Side-chain recognition at an alcohol dehydrogenase-like domain

A tyrosine in a loop of the target, an alcohol dehydrogenase-like N-terminal domain-containing protein from Bilateria, lay against the second strand of a 66-residue minibinder. The structures and outcomes described here were all computed, and no affinity measurement supports them.

Target sequence: MLGRTMRAILIKEFGDASVCKLVKDVSIPEIQSKELLIRVHAAGVNPVDTYIRSGTYSRRPNLPYIPGLDSGGVVEKVGQDVKNFKAGDRVFTVNTVTGSYADYCVARSDFTFHLPANVSFEEASGLGLPYFTAYRALFIK

Starting binder: GFDYYEGTVPAGEGVNIAKGIYDRIRELMQRAKEDDLDSEIIDARVSVKLNENSLTVRLAVLLRPR

The two are predicted to dock like this:
């Protein structure tokens, strides 16, 4: 589908919180043979997002970029070599290929997992939150 | 189960979206703590979903009675 667009948060320069902009006409990314296109229901918010945005994280994305490293969502389409997922599957992903603060993101099939029926997208997103573990310790007992 | 809280962040031109997300997270965490002083929060997950001119910020917390 040529010309399809989506909403995304776009960062055009490293900096403070003010650099995040909602853009409504970002091209929906293409996928490779072992990748999935995911319709994002929940993009995890992680402390590392701030470090990357500020430019102090050791691995710096090319500008401009869409933030977000994980998601919960529904498979929109799969690459030709993907056998264990199909359109309509409920999934969660880690280390997404394209940023998850968007209507769609790309994920590798080997970093994507089926989401059990009784688990919400919001529960599954944001996995690996050391910040919230430390935050929990400060506010509990 | 998880208990859920949510709030909205404006995303129009000139709006500081990232600060809005941070402020909503702080507010939602405070509400979660105030809602059940006899339980501990043992897990917290934060996510966003894009809307037309805003973002929804959602907090999922897992509580354990003391």
């Amino acid at each position: 589908m040529l010309g399809r667009t989506m909403r995304a948060i776009l960062i055009k320069e490293f900096g403070d919180a003010s650099v995040c902009k909602l853009v409504k006409d970002v091209s929906i990314p293409e996928i490779q043979s072992k990748e999935l296109l995911i319709r994002v229901h929940a993009a995890g918010v992680n402390p590392v997002d701030t470090y990357i945005r500020s430019g102090t994280y050791s691995r710096r994305p090319n500008l401009p970029y869409i933030p977000g490293l994980d998601s919960g969502g529904v498979v929109e389409k799969v690459g030709q070599d993907v056998k264990n997922f199909k359109a309509g599957d409920r999934v969660f992903t880690v280390n997404t290929v394209t940023g998850s603060y968007a209507d769609y993101c790309v994920a590798r099939s080997d970093f994507t997992f089926h989401l059990p029926a009784n688990v919400s997208f919001e529960e599954a997103s944001g996995l690996g939150l050391p910040y919230f573990t430390a935050y929990r310790a400060l506010f509990i007992k | 189960g998880f208990d859920y809280y949510e709030g909205t962040v404006p995303a129009g031109e000139g709006v500081n979206i990232a600060k809005g997300i941070y402020d909503r997270i702080r507010e939602l965490m405070q509400r979660a703590k105030e809602d059940d002083l006899d339980s501990e929060i043992i897990d917290a997950r934060v996510s966003v979903k894009l809307n037309e001119n805003s973002l929804t910020v959602r907090l999922a917390v897992l509580l354990r009675p003391r």

Each mutant was made from the best design so far, called the reference, and compared with it.

Per the model, Ser47→Arg in the binder's second strand probably impaired recognition of the target. The serine had rested against target Ala42, and the mutant had no reliable placement. A long, charged side chain may not have fitted where the two backbones ran so close.

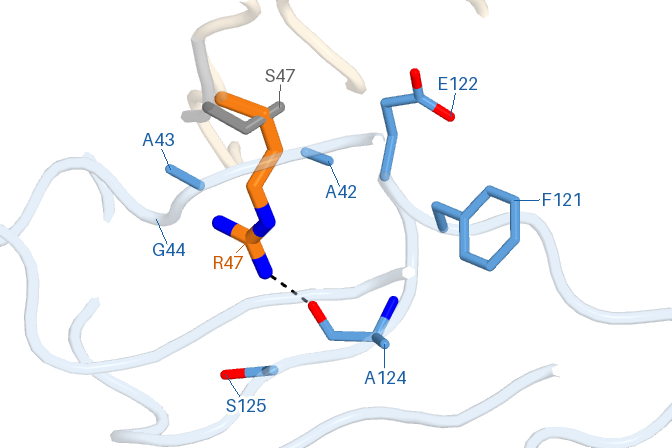
Ser47→Arg near target Ala42 and Ala43, with the old side chain gray, the new one orange and target residues blue. The close-ups each come from a single predicted structure, whose polar contacts are dashed; the discussion ignores those that don't recur across predictions.

If tested, Lys33→Met in the binder's helix was expected to come out level with the reference. The lysine had no lasting target contact, whereas methionine lay against target Tyr135. That nonpolar contact apparently added little, and Lys33 stayed.

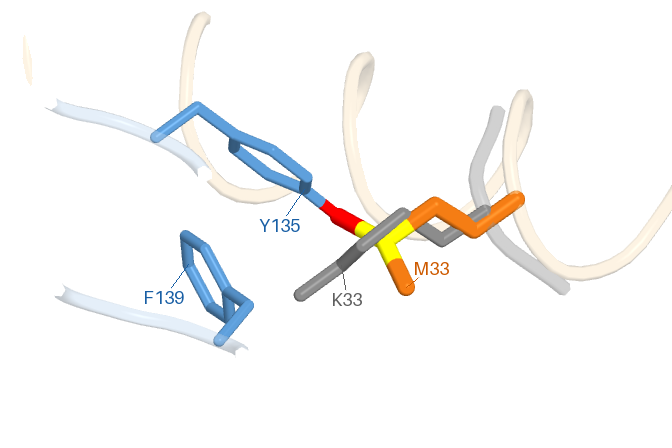
Lys33→Met with target Tyr135 and Phe139.

Prediction placed the paired second-strand swaps Glu40→Val and Arg45→Glu far below the reference. Glu40 had no steady partner, but Arg45 had hydrogen-bonded to the backbone of target Glu123 and touched target Leu127. No convincing complex emerged. A carboxylate may have been repelled by this acidic stretch, although the two swaps were not separated.

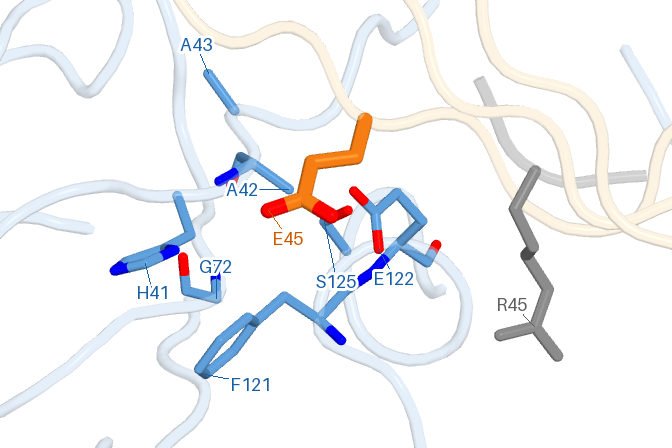
Arg45→Glu overlaid on the earlier pose, near target Glu122 and Ser125.

For Ile41→Glu with Asn53→Met, predicted binding was much lower. Ile41, in the second strand, had made no consistent target contact, while loop residue Asn53 had hydrogen-bonded to target Lys24. The mutant could not be positioned with confidence. Loss of that polar bond, a charge unsettling the strand, or both could have been responsible.

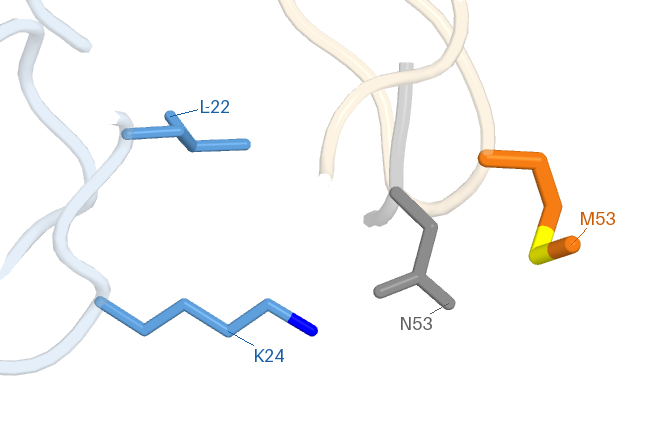
Asn53→Met with target Leu22 and Lys24.

According to the model, Ala18→Glu in the helix probably enhanced recognition. Alanine had touched only target Ala17. Glutamate kept that contact and reached further, forming a hydrogen bond to target Thr50 and a salt bridge with target Arg53. Charge pairing plausibly explained the gain, and this mutant became the reference.

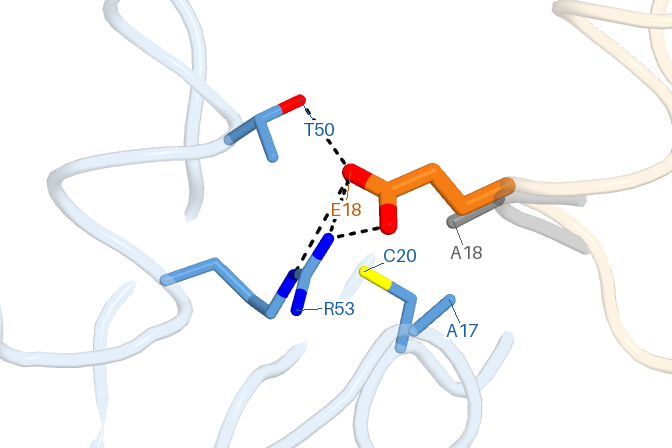
Ala18→Glu with target Ala17, Thr50 and Arg53.

In a test, Arg45→Lys would be expected to match the reference. Lysine still leaned on target Glu123 but lacked arginine's hydrogen bond to that residue's backbone. A long, positive side chain seemed sufficient at this strand position, though Arg45 was retained.

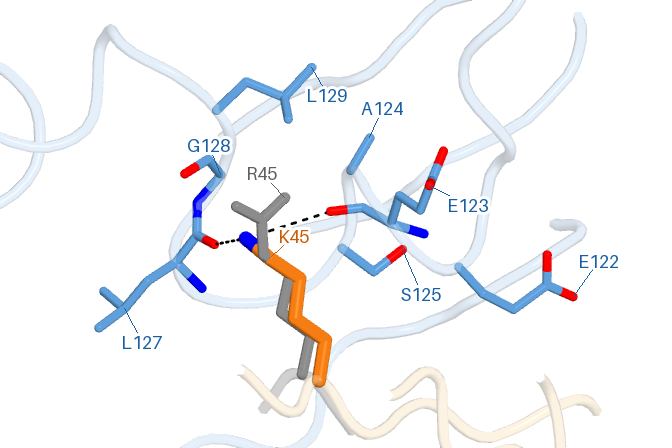
Arg45→Lys with target Glu122, Glu123 and Leu127.

The calculation ranked Glu18→Gln with Ala44→Met below the reference. Glutamine stayed against target Ala17 but lost the links to target Thr50 and Arg53. Strand position 44 had no steady target contact with either side chain, so the missing charge was the likelier cause, though this pair could not establish it.

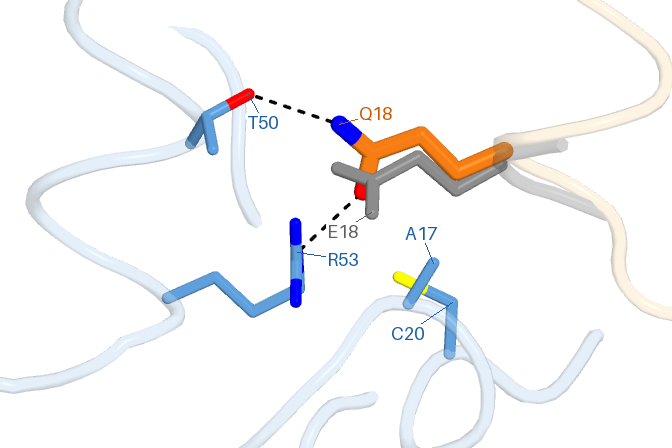
Glu18→Gln with target Ala17, Thr50 and Arg53.

For Met29→Leu in the helix, modelled binding held steady. Neither side chain engaged the target consistently, and both were nonpolar and similar in size. The swap was not carried forward.

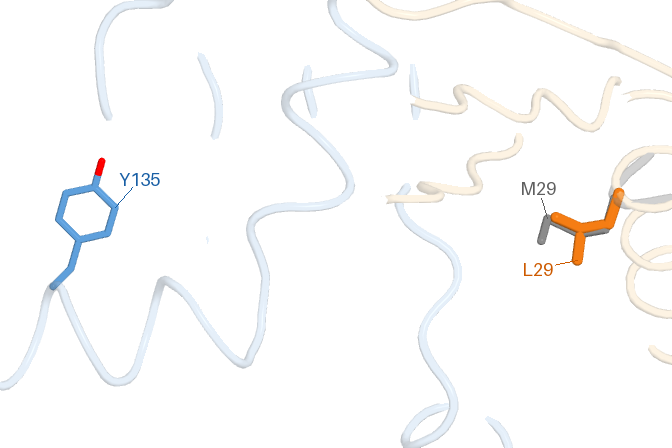
Met29→Leu with target Tyr135.

Per the model, Ile41→Val probably left recognition intact. This strand position lacked a stable target contact before and after, and valine preserved the branched, nonpolar character that suits a strand. The reference kept Ile41.

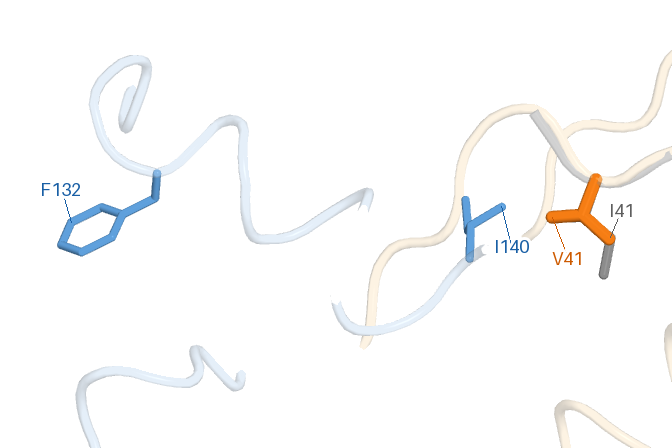
Ile41→Val with target Phe132 and Ile140.

If tested, Val46→Arg in the second strand was expected to come out ahead, and it became the reference. Valine had lain against target Val45 and paired with it backbone to backbone. Arginine preserved the pairing and replaced the packing with a hydrogen bond to that residue's backbone. The binder's Ile21 and Tyr22 also settled onto target Val45, so the benefit may have come partly through the helix.

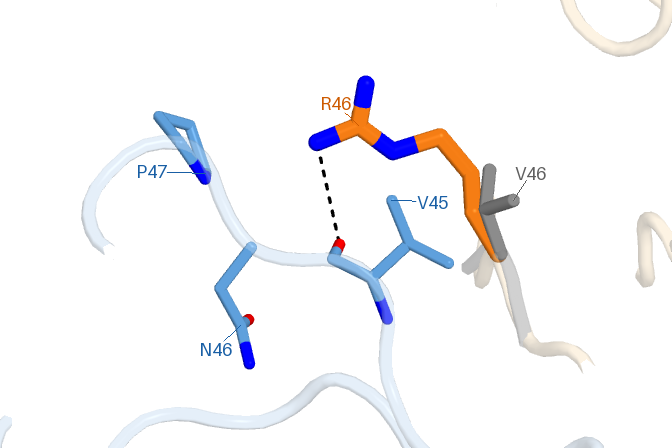
Val46→Arg with target Val45, Asn46 and Pro47.

Prediction put Arg46→Pro level with the reference. Proline, which can accept a backbone hydrogen bond but cannot donate one, stayed paired with target Val45 and packed against it in place of arginine's extra bond. Target Thr50 gained a contact with binder Tyr22 and lost its hydrogen bond to binder Glu18. These changes may have cancelled out, and Arg46 remained.

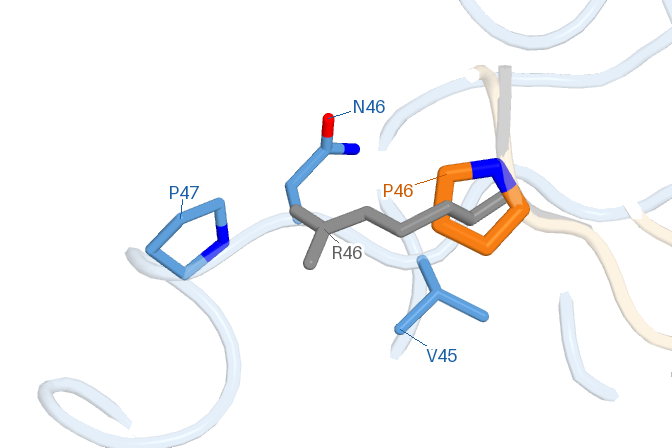
Arg46→Pro with target Val45, Asn46 and Pro47.

For Glu18→His, computed binding was far lower. Glutamate had tied the helix to target Ala17, Thr50 and Arg53, and with histidine no dependable arrangement was found. A bulky, largely neutral ring presumably could neither pair with the arginine as glutamate had nor fit as easily as the original alanine.

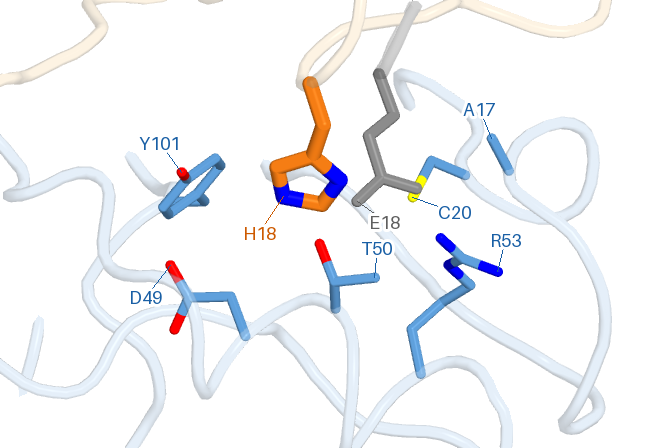
Glu18→His overlaid on the earlier pose, near target Ala17, Thr50 and Arg53.

The model indicated that Ile17→Leu in the helix probably impaired recognition. Isoleucine had nestled against target Ile9 and Lys21. Leucine kept the lysine contact but exchanged Ile9 for target Cys20. Since the two side chains are isomers, the position of the branch probably mattered.

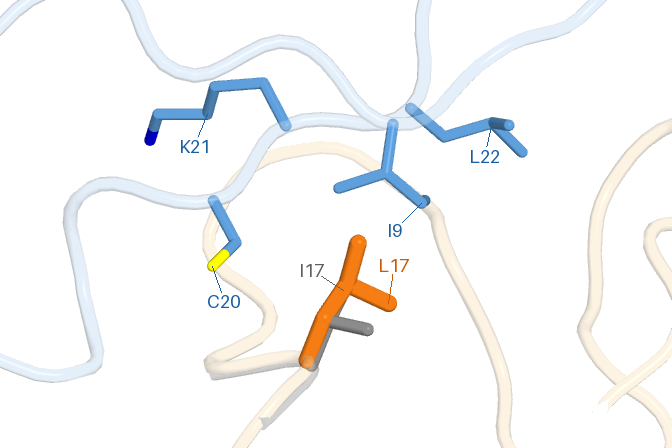
Ile17→Leu with target Ile9, Cys20 and Lys21.

In a test, Arg46→Lys would be expected to outperform the reference. Lysine retained only the backbone pairing with target Val45. Elsewhere, binder Tyr22 met target Thr50, binder Glu18 lost its hydrogen bond to that threonine, and binder Leu55 left target Ile9. The contacts did not readily explain the gain, since proline had produced similar shifts around Thr50 without benefit. Lys46 was carried forward.

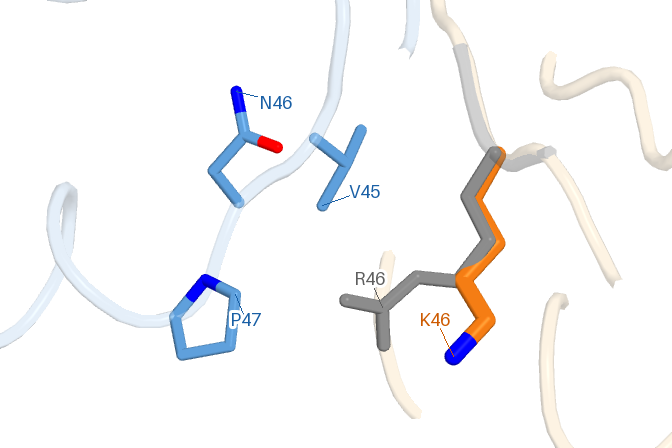
Arg46→Lys with target Val45, Asn46 and Pro47.

The calculation placed Val48→Leu in the second strand below the reference. Leucine kept the backbone bond to target Ala43 and the contact with target Tyr101, and added packing against target Ala43 and Val45. Binder Glu18 regained its bond to target Thr50, and binder Leu50 reached target Ile9. However, the binder's Tyr4, Ile21 and Tyr22 lost their packing against target Ser120, Val45 and Thr50, respectively. Accommodating leucine may have displaced other parts of the interface.

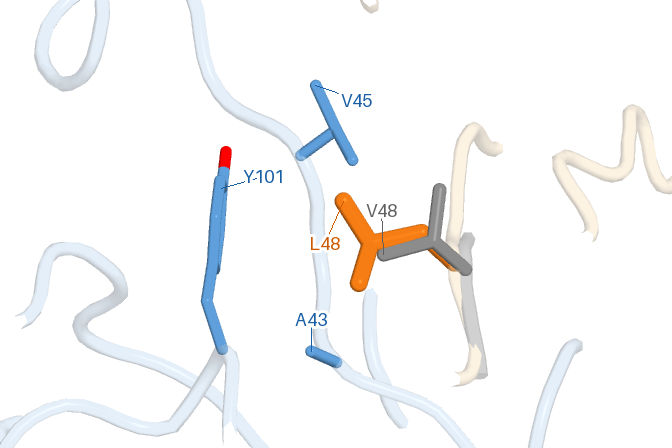
Val48→Leu with target Ala43, Val45 and Tyr101.

For Tyr4→His with Val48→Ile, predicted binding was higher, and both swaps entered the reference. In the first strand, histidine gave up tyrosine's contacts with target Ser120, kept the hydrogen bond to target Glu123 and also rested against that glutamate. Isoleucine held on to target Ala43 and Tyr101 and added target Val45. Extra bulk with valine's β-branching may have suited the strand, but neither swap was tried alone.

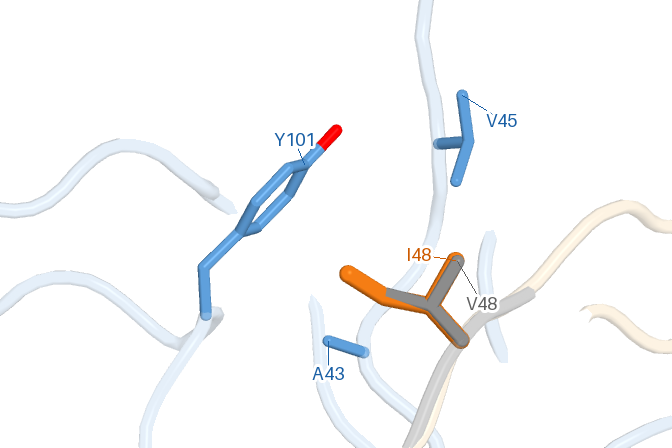
Val48→Ile with target Ala43, Val45 and Tyr101.

Per the model, Glu18→Gln on its own probably weakened recognition. Glutamate had touched target Ala17 and Thr50 and formed a salt bridge with target Arg53, whereas glutamine only grazed these residues and target Cys20. Binder Ile17 shifted from target Leu22 to Cys20, and binder Tyr22 left target Thr50. Because the amide is close to glutamate in shape, the result pointed to the negative charge.

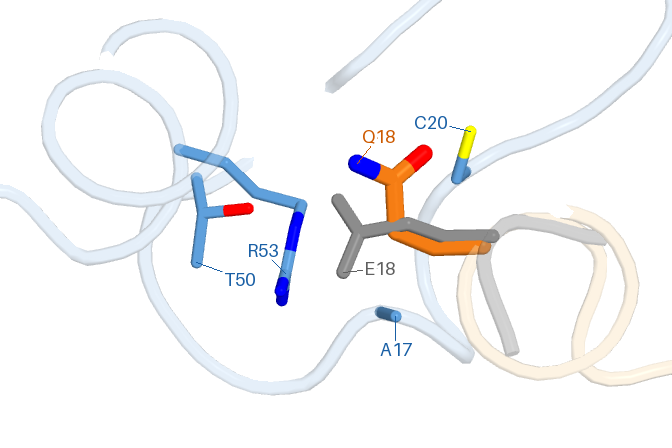
Glu18→Gln with target Ala17, Cys20, Thr50 and Arg53.

If tested, Leu50→Trp with Asn51→Leu was expected to fall far behind the reference. Leu50, at the end of the second strand, had sat among target Arg7, Ala8, Ile9, Tyr101 and Ala102, and the backbone of binder Asn51 had hydrogen-bonded to Arg7. The mutant's placement was uncertain. Tryptophan may have overfilled the pocket, though the adjoining loop swap could also have been responsible.

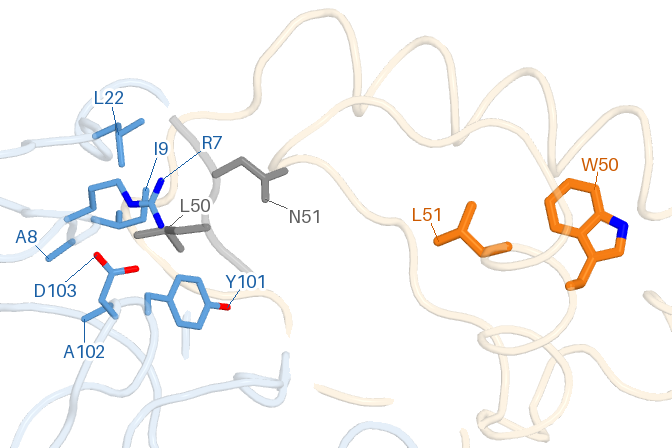
Leu50→Trp and Asn51→Leu overlaid on the earlier pose, near target Arg7, Ile9 and Tyr101.

Prediction ranked the loop swaps Asn16→Ser and Asn51→Glu, made together, far below the reference. Asn16 had touched target Ala17, and Asn51 had met target Arg7 through its backbone. No trustworthy complex resulted, despite the acid introduced near that arginine. Asparagine may have supported a particular loop shape, but neither position was examined alone.

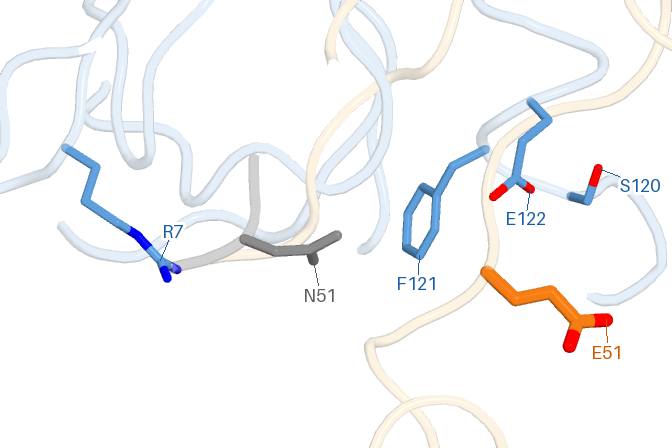
Asn51→Glu overlaid on the earlier pose, with target Arg7, Ser120, Phe121 and Glu122.

The best design overall carried Tyr4→His, Ala18→Glu, Val46→Lys and Val48→Ile. It was predicted to bind far better than the starting binder, with a confidently modelled interface.

Final binder: GFDHYEGTVPAGEGVNIEKGIYDRIRELMQRAKEDDLDSEIIDARKSIKLNENSLTVRLAVLLRPR

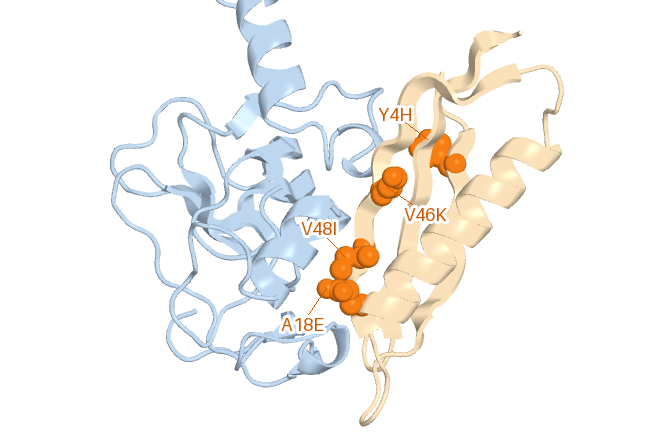
The final complex, with the target pale blue, the binder pale orange and side chains that differ from the start as orange spheres.

The predictions favored a binder whose second strand paired with the backbone of target Ala43 and Val45 and set nonpolar side chains against target Tyr101. Along that strand they preferred lysine at 46, serine over arginine at 47, and a β-branched residue over leucine at 48, where isoleucine did best in company with His4. Leu50 occupied the neighboring pocket, and either arginine or lysine served at 45, beside target Glu123. In the helix they favored isoleucine at 17, against target Ile9, and glutamate at 18, opposite target Arg53.

The predictions disfavored leucine at binder position 17 and every uncharged residue tried at 18. Paired swaps also warned, less specifically, against an acid at 41 or 45, a large ring at 50, and replacement of the loop asparagines at 16, 51 and 53. The nonpolar swaps at 29, 33 and 41, outside the main interface, made little predicted difference.